The target is a response regulator transcription factor from Nocardioides sp., possibly a single domain of it.

Target sequence: MRETSHRDRDWGLSPRELEVLQMIGHGLSNVEICLRLHLSMNTIKTHIRTAYRRIGVNTRAKAVIWAYRNGLVEENAEWVEEASPDVGDTPTRNEA

Starting nanobody, numbered sequentially along the chain: QVQLVESGGGLVQPRGSLRLSCAASGFVSGIIDMSWYRQAPGKEREMVSTITKLTGSTNYSDSVKGRFTISRDNAKNTVYLHMNSLKPEDTAVYYCNAFMAKSSPWGQGTQVTVSS

The predicted pose of the binder on its target:
């Protein structure tokens, strides 16, 4: 199943579970995920439940952290203290 | 920013085939999925097909299942829509969309006309 990068371990996740975790990591709600994947709310909730069990988390916040740490979210926080490129908003980034 | 350029539209007879292309350029690493939408005159834009960047999973609207195939060439940052068994009701402007966390840019569209 894993044909691209060896950086990430095989967690036993289905392609749908990976996609859902990626979208959770990007901050999408369940409704937004349904719209993007064109799947029902019941289907999305099932994928979330099985994905959480596979990766060992029980909250959405922990799932977001997991997705970020495992490379599913490629956008880094734009506001790391050492190099803030703009002046307005405080980034949510924890670490690079 | 990501720019999207569609191509491959044209006039085609019923039961004919076309291949649409959507080439992405710019900061393509942020793309989560790429989609084809279409809009006929006087109608709402509707989803046709989607392919995810991470796993290549595809989805299709019911109206095109079995007739259209979405595919990608990651080396060229290009997605394709292979359209077979075309019908007059497939006549529309076809748009490419890239979903990104902070934006969802659209291409300018390519016209597909299926003669009746």
């Amino acid at each position: 199943m894993r044909e691209t990068s060896h950086r990430d371990r095989d967690w036993g996740l289905s392609p749908r579970e990976l996609e859902v975790l990626q979208m959770i990591g990007h901050g999408l709600s369940n409704v937004e995920i349904c719209l993007r994947l064109h799947l029902s709310m019941n289907t999305i909730k099932t994928h979330i439940r099985t994905a959480y069990r596979r990766i060992g988390v029980n909250t959405r916040a922990k799932a977001v952290i997991w997705a970020y740490r495992n490379g599913l979210v490629e956008e880094n926080a734009e506001w790391v203290e050492e190099a803030s490129p703009d002046v307005g908003d405080t980034p949510t980034r924890n670490e690079a | 920013q990501v720019q999207l350029v569609e191509s491959g539209g044209g006039l085609v007879q019923p039961r004919g085939s076309l291949r649409l292309s959507c080439a992405a350029s710019g900061f393509v690493s942020g793309i989560i999925d790429m989609s084809w939408y279409r809009q006929a005159p006087g109608k709402e834009r509707e989803m046709v097909s989607t392919i995810t960047k991470l796993t290549g999973s595809t989805n299709y609207s019911d109206s095109v299942k079995g007739r259209f195939t979405i595919s990608r060439d990651n080396a060229k940052n290009t997605v394709y829509l292979h359209m077979n068994s075309l019908k007059p009701e497939d006549t529309a402007v076809y748009y490419c969309n890239a979903f990104m966390a902070k934006s969802s840019p659209w291409g300018q569209g390519t016209q597909v006309t299926v003669s009746s």

Every structure and effect on binding described here comes from computation, not from measurement.

## Round 1: Ser29Gly

The first swap, Ser29Gly, removes a side chain in the binder's CDR1 that only grazes target Glu74. Predicted binding is essentially unchanged, and the starting design remains the incumbent, the best design so far. The pose shifts, but glycine keeps a similarly marginal contact, suggesting that the serine contributes little.

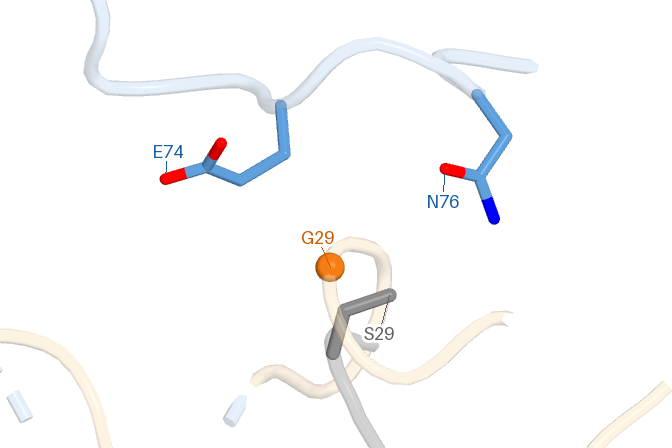
Ser29Gly near target Glu74 and Asn76, with the old side chain in gray, the new residue in orange and target residues in blue. These views use one predicted model apiece and draw its polar contacts as dashes; the description keeps to bonds found in a majority of the models.

## Round 2: Phe99Glu

In CDR3, Phe99 rests against target Leu28 and Arg36, and Phe99Glu trades its ring for a carboxylate. The variant ranks lower and is set aside. It has no reliable pose: although glutamate could in principle pair with arginine, it probably cannot replace the ring's broad nonpolar surface.

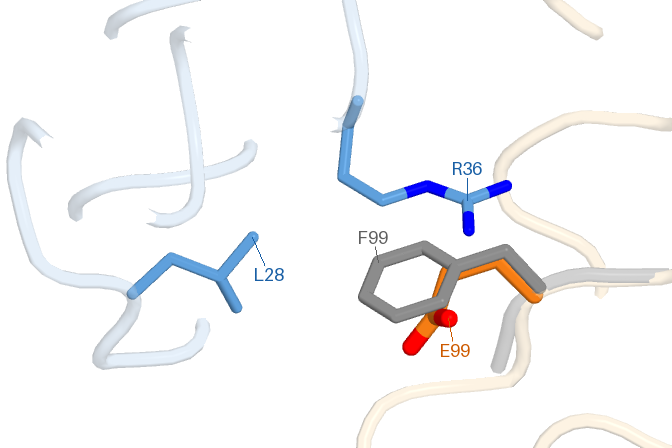
Phe99Glu, overlaid on the earlier pose, with target Leu28 and Arg36.

## Round 3: Phe99Tyr

Phe99Tyr adds a hydroxyl to the same ring beside target Leu28 and Arg36. Predicted affinity increases, and this design becomes the incumbent. Tyrosine keeps both contacts, while binder Asn59 loses its hydrogen bond to the backbone of target Leu37. An aromatic ring seems to suit the site, but the contacts do not explain tyrosine's advantage.

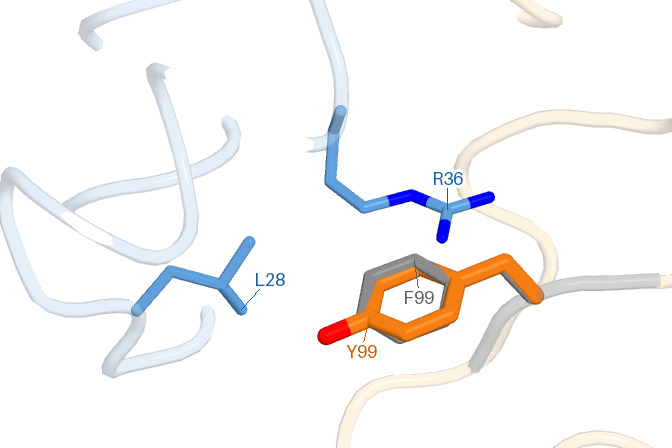
Phe99Tyr with target Leu28 and Arg36, the earlier binder overlaid on the new pose.

## Round 4: Asn59Asp

Asn59 of CDR2 lies against target His38, and Asn59Asp turns its amide into an acid. The modelled interaction gets much weaker, so asparagine stays. No dependable pose emerges. Since the two side chains are nearly identical in shape, the likely cause is the new charge or the loss of a hydrogen-bond donor.

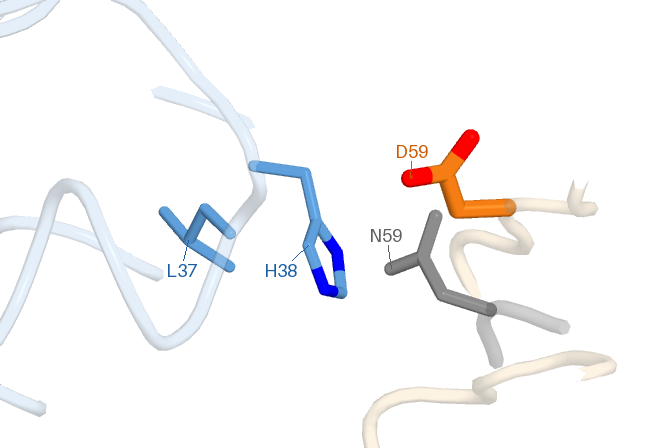
Asn59Asp beside target Leu37 and His38.

## Round 5: Leu54Lys

Leu54Lys places a positive charge in CDR2, where leucine nestles among target Leu18, Gln22 and Leu72. The swap is expected to hurt binding and is dropped. The binder can no longer be placed with confidence, plausibly because a patch lined by two leucines offers little to a charged amine.

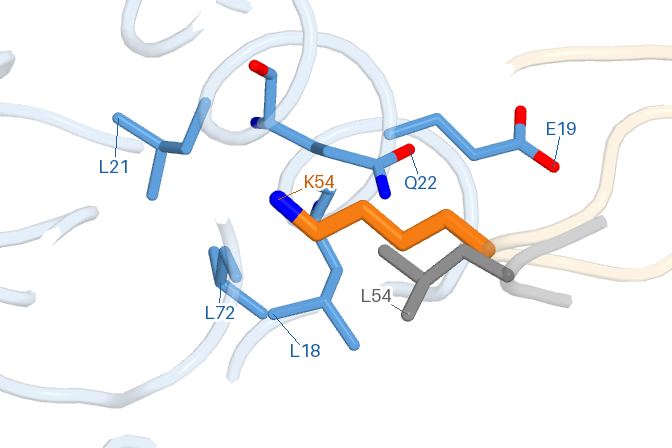
Leu54Lys, overlaid on the earlier pose, near target Leu18, Gln22 and Leu72.

## Round 6: Ser57Pro

Binder Ser57, also in CDR2, hydrogen-bonds to target Glu19. With Ser57Pro, predicted binding is far weaker, and the incumbent stands. The variant's pose is uncertain. Proline has neither a hydroxyl nor a backbone NH to donate and also constrains the loop, so either lost bonding or altered shape could be responsible.

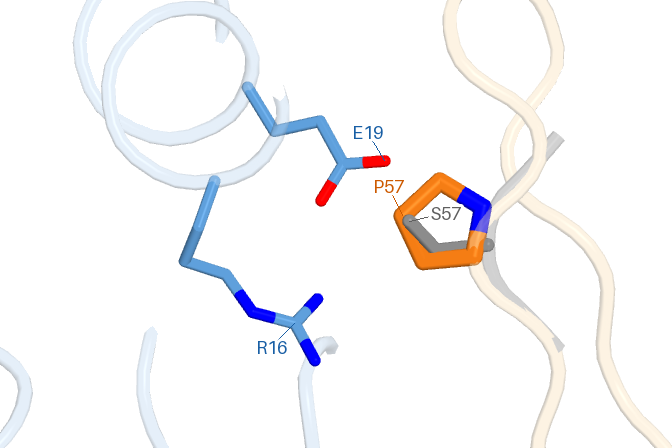
Ser57Pro, overlaid on the earlier pose, with target Arg16 and Glu19.

## Round 7: Thr52Ile

Thr52 in CDR2 both presses against target Glu19 and hydrogen-bonds to it; Thr52Ile substitutes a larger, nonpolar side chain. Predicted affinity increases sharply, and the swap is carried forward. Isoleucine gives up the hydrogen bond but still touches Glu19 and now reaches target Leu37. The added hydrophobic contact probably outweighs the loss, especially as binder Thr55 and Ser57 still bond to the glutamate.

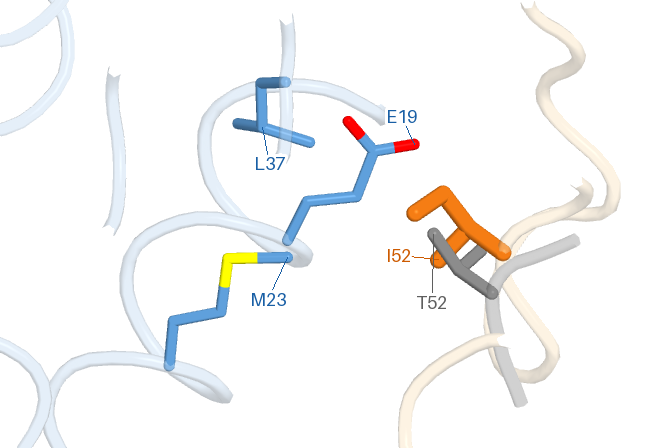
Thr52Ile among target Glu19, Met23 and Leu37.

## Round 8: Ser35Asn/Ser57Asn

Ser35Asn/Ser57Asn enlarges two binder serines, the first just brushing target Arg36 and the second bonded to target Glu19. The pair ranks lower and is not kept. Each asparagine reproduces its serine's contact, but the pose shifts, perhaps to accommodate the extra bulk. The cost cannot be assigned to either swap alone.

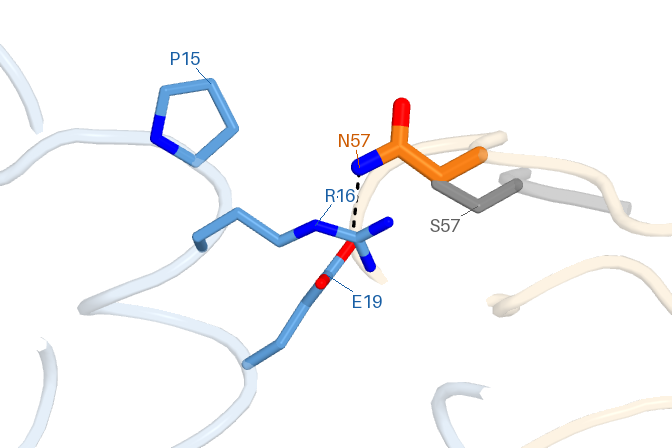
Ser57Asn near target Pro15, Arg16 and Glu19.

## Round 9: Ile52Leu

Ile52Leu exchanges the binder residue touching target Glu19 and Leu37 for its isomer. The modelled interaction weakens, and isoleucine is retained. Leucine meets the same two residues, so the contacts leave the difference unexplained. Branching at the β-carbon, which isoleucine shares with the original threonine, may fit this position better.

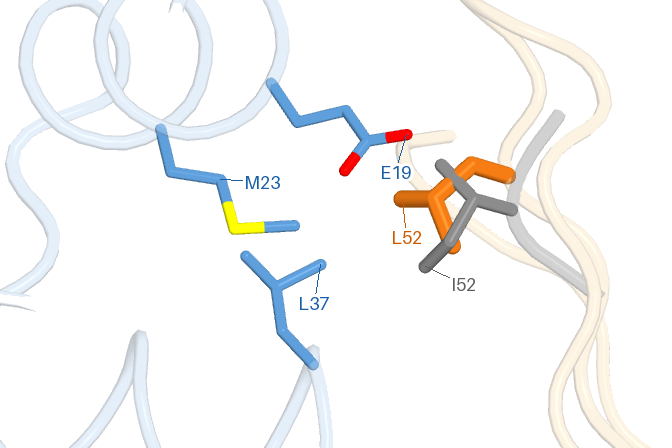
Ile52Leu among target Glu19, Met23 and Leu37.

## Round 10: Leu54Arg

Leu54Arg brings a guanidinium group to the binder position that contacts target Leu18, Gln22 and Leu72. Predicted affinity decreases steeply, leaving the incumbent in place. As with lysine, no convincing pose is found, consistent with a long, charged side chain being ill suited to a largely nonpolar patch.

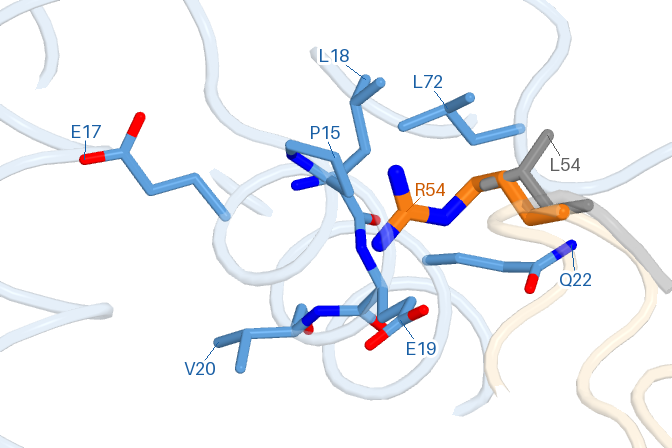
Leu54Arg, overlaid on the earlier pose, near target Leu18, Gln22 and Leu72.

## Round 11: Asp33Ser

Asp33 in CDR1 forms a salt bridge with target Arg36, and Asp33Ser removes its charge. Predicted binding is weaker, so the aspartate remains. Serine finds no lasting partner and the pose shifts, bringing binder Met47 against target His38 and restoring the bond from binder Asn59 to the target Leu37 backbone. These gains apparently do not make up for the salt bridge.

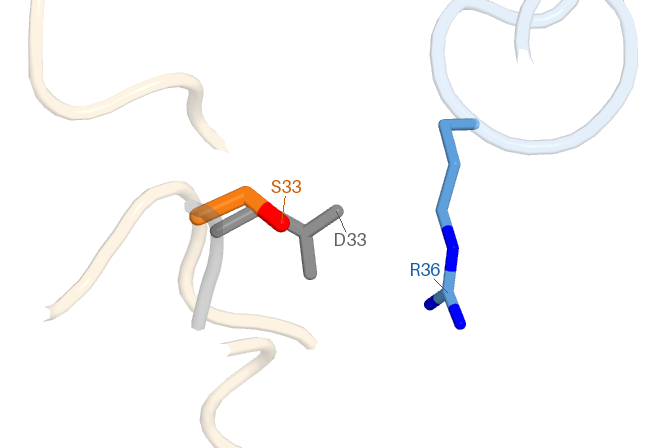
Asp33Ser beside target Arg36.

## Round 12: Ser57Ala

Ser57Ala deletes just the hydroxyl from the binder serine that bonds to target Glu19. The design ranks far lower and is discarded. Alanine makes only faint contact with the glutamate, and the binder moves. Because alanine lacks proline's backbone constraint, this result points more directly to the hydrogen bond as the feature that matters.

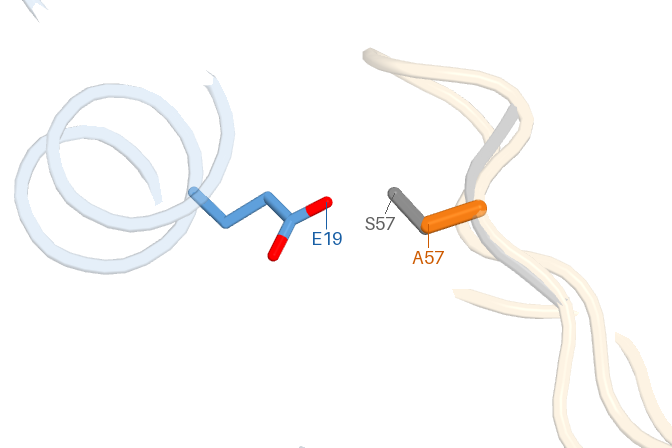
Ser57Ala with target Glu19, the earlier binder overlaid on the new pose.

## Round 13: Asn59Ser

Asn59Ser shortens the binder side chain lying against target His38 while keeping it neutral and polar. This is expected to hurt binding, and the incumbent is unchanged. Serine scarcely reaches the histidine. Taken with the aspartate result, this suggests that the position needs both the length and the neutral amide of asparagine.

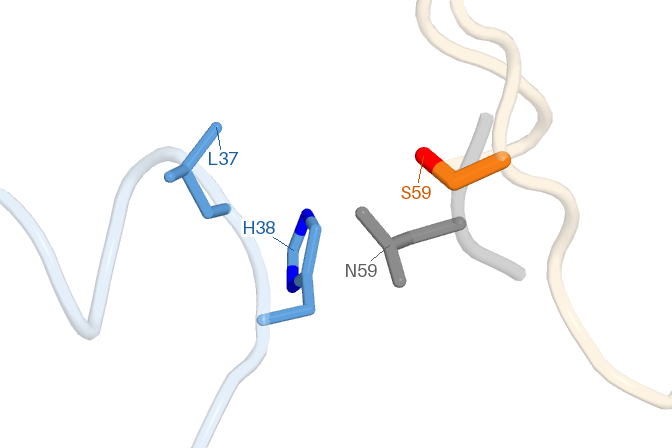
Asn59Ser beside target Leu37 and His38.

## Round 14: Thr55Lys

In CDR2, Thr55 sits against target Pro15 and Glu19 and hydrogen-bonds to the latter; Thr55Lys offers that glutamate an opposite charge. The modelled interaction becomes far weaker, and threonine stays. The variant has no trustworthy pose. A compact donor may fit here where a long, flexible one cannot, however complementary its charge.

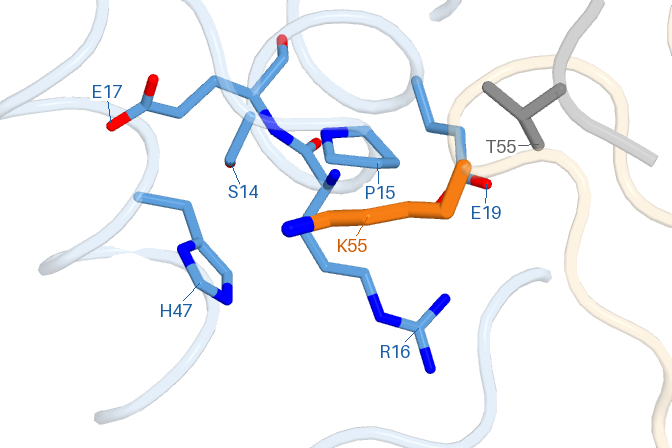
Thr55Lys, overlaid on the earlier pose, near target Pro15, Arg16 and Glu19.

## Round 15: Ser29Gly

Ser29Gly returns, now in a binder carrying Ile52 and Tyr99, in which the serine rests against target Glu74. Predicted affinity holds about level, and the swap is not adopted. Glycine only skims the glutamate, so the serine's fuller contact appears to be worth little.

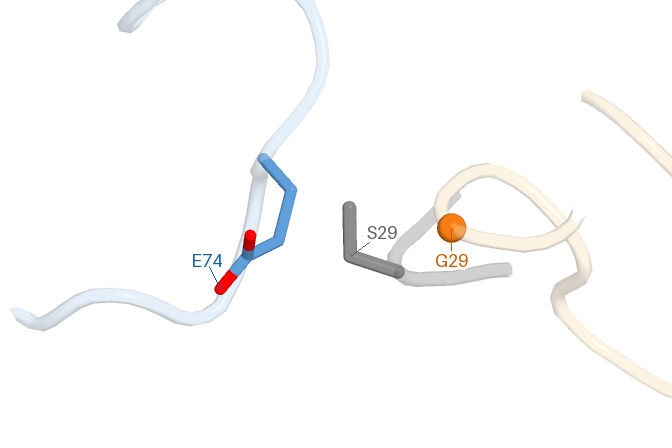
Ser29Gly beside target Glu74.

## Round 16: Ser29Gly/Ser35Gly

Ser29Gly/Ser35Gly strips the side chains from two binder serines, one against target Glu74 and the other at the fringe of target Arg36. Predicted binding is stronger, and both swaps enter the incumbent. Gly29 grazes Glu74 and Gly35 has no persistent target contact, while binder Phe27 newly settles against target Glu75. Since Ser29Gly alone is neutral, the gain seems to require Ser35Gly, by itself or in combination. The glycines may act indirectly by letting CDR1 adjust.

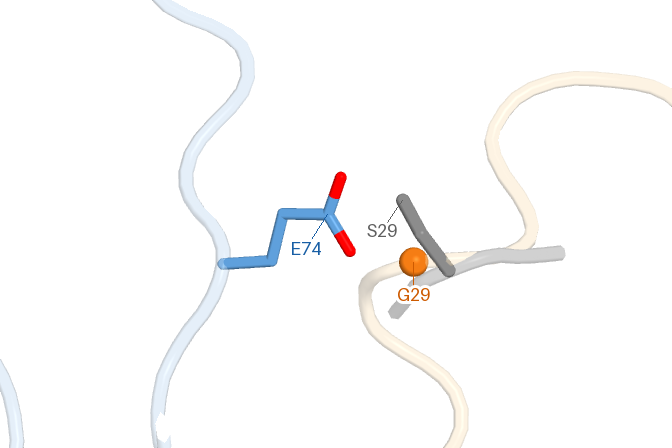
Ser29Gly, one of the paired swaps, beside target Glu74.

## Round 17: Leu54Gln

Leu54Gln sets a polar but uncharged side chain where the binder's leucine meets target Leu18, Gln22 and Leu72. The variant ranks much lower, and leucine is kept. Once again the pose is unresolved. Charge alone therefore cannot account for the results at this position, and lost hydrophobic packing is the likelier common cause.

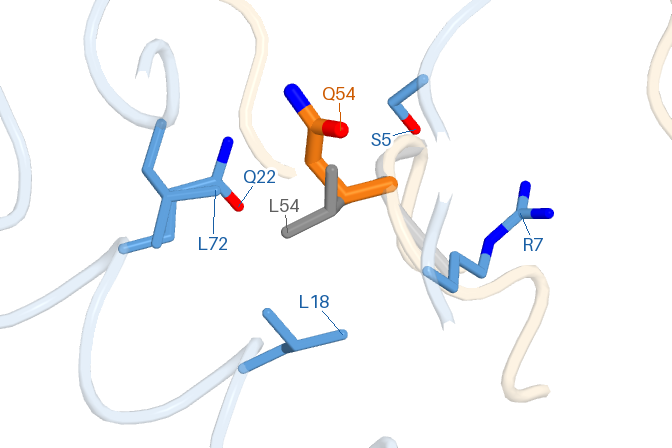
Leu54Gln, overlaid on the earlier pose, near target Leu18, Gln22 and Leu72.

## The resulting design and the target's preferences

The best design is the incumbent from round 16, Ser29Gly/Ser35Gly/Thr52Ile/Phe99Tyr, which ranks far above the start and has a confidently predicted interface.

Final sequence: QVQLVESGGGLVQPRGSLRLSCAASGFVGGIIDMGWYRQAPGKEREMVSTIIKLTGSTNYSDSVKGRFTISRDNAKNTVYLHMNSLKPEDTAVYYCNAYMAKSSPWGQGTQVTVSS

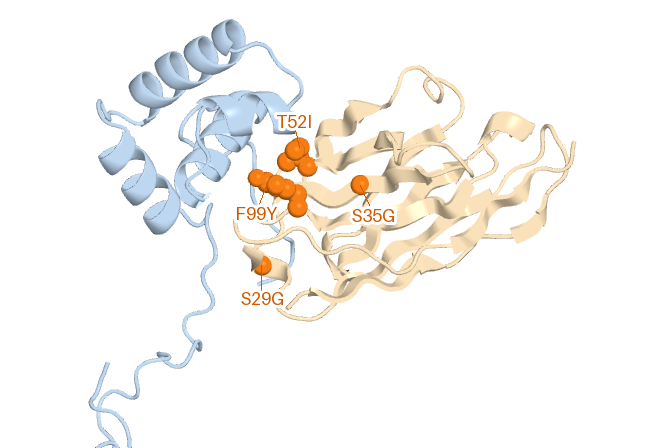
The final complex, with the target in pale blue, the binder in pale orange and Ser29Gly/Ser35Gly/Thr52Ile/Phe99Tyr marked by orange spheres.

The predictions favor a CDR2 that combines compact hydrogen-bond donors with hydrophobic side chains. Binder Thr55 and Ser57 supply the donors for target Glu19, while binder Ile52 extends to target Leu37, where it does better than threonine or leucine. Binder Leu54 covers target Leu18, Gln22 and Leu72, and the neutral amide of binder Asn59 both touches and hydrogen-bonds to target His38.

Around target Arg36, the favored binder residues are an acid at position 33 and an aromatic ring at 99, preferably tyrosine, which also meets target Leu28. Glycines at binder positions 29 and 35 are expected to help as a pair. The remaining contacts come from binder Phe27 on target Glu75 and Asn76, binder Ile32 on target Met23 and His26, and binder Ala101 on target His26, although no swap tests these positions.

The predictions argue against polar or charged side chains at binder position 54, losing the donor at 57 or the acid at 33, and shortening the side chain at 59. They also discourage adding a charge merely because a possible partner is nearby: Glu99, Asp59 and Lys55 in the binder each weaken predicted binding.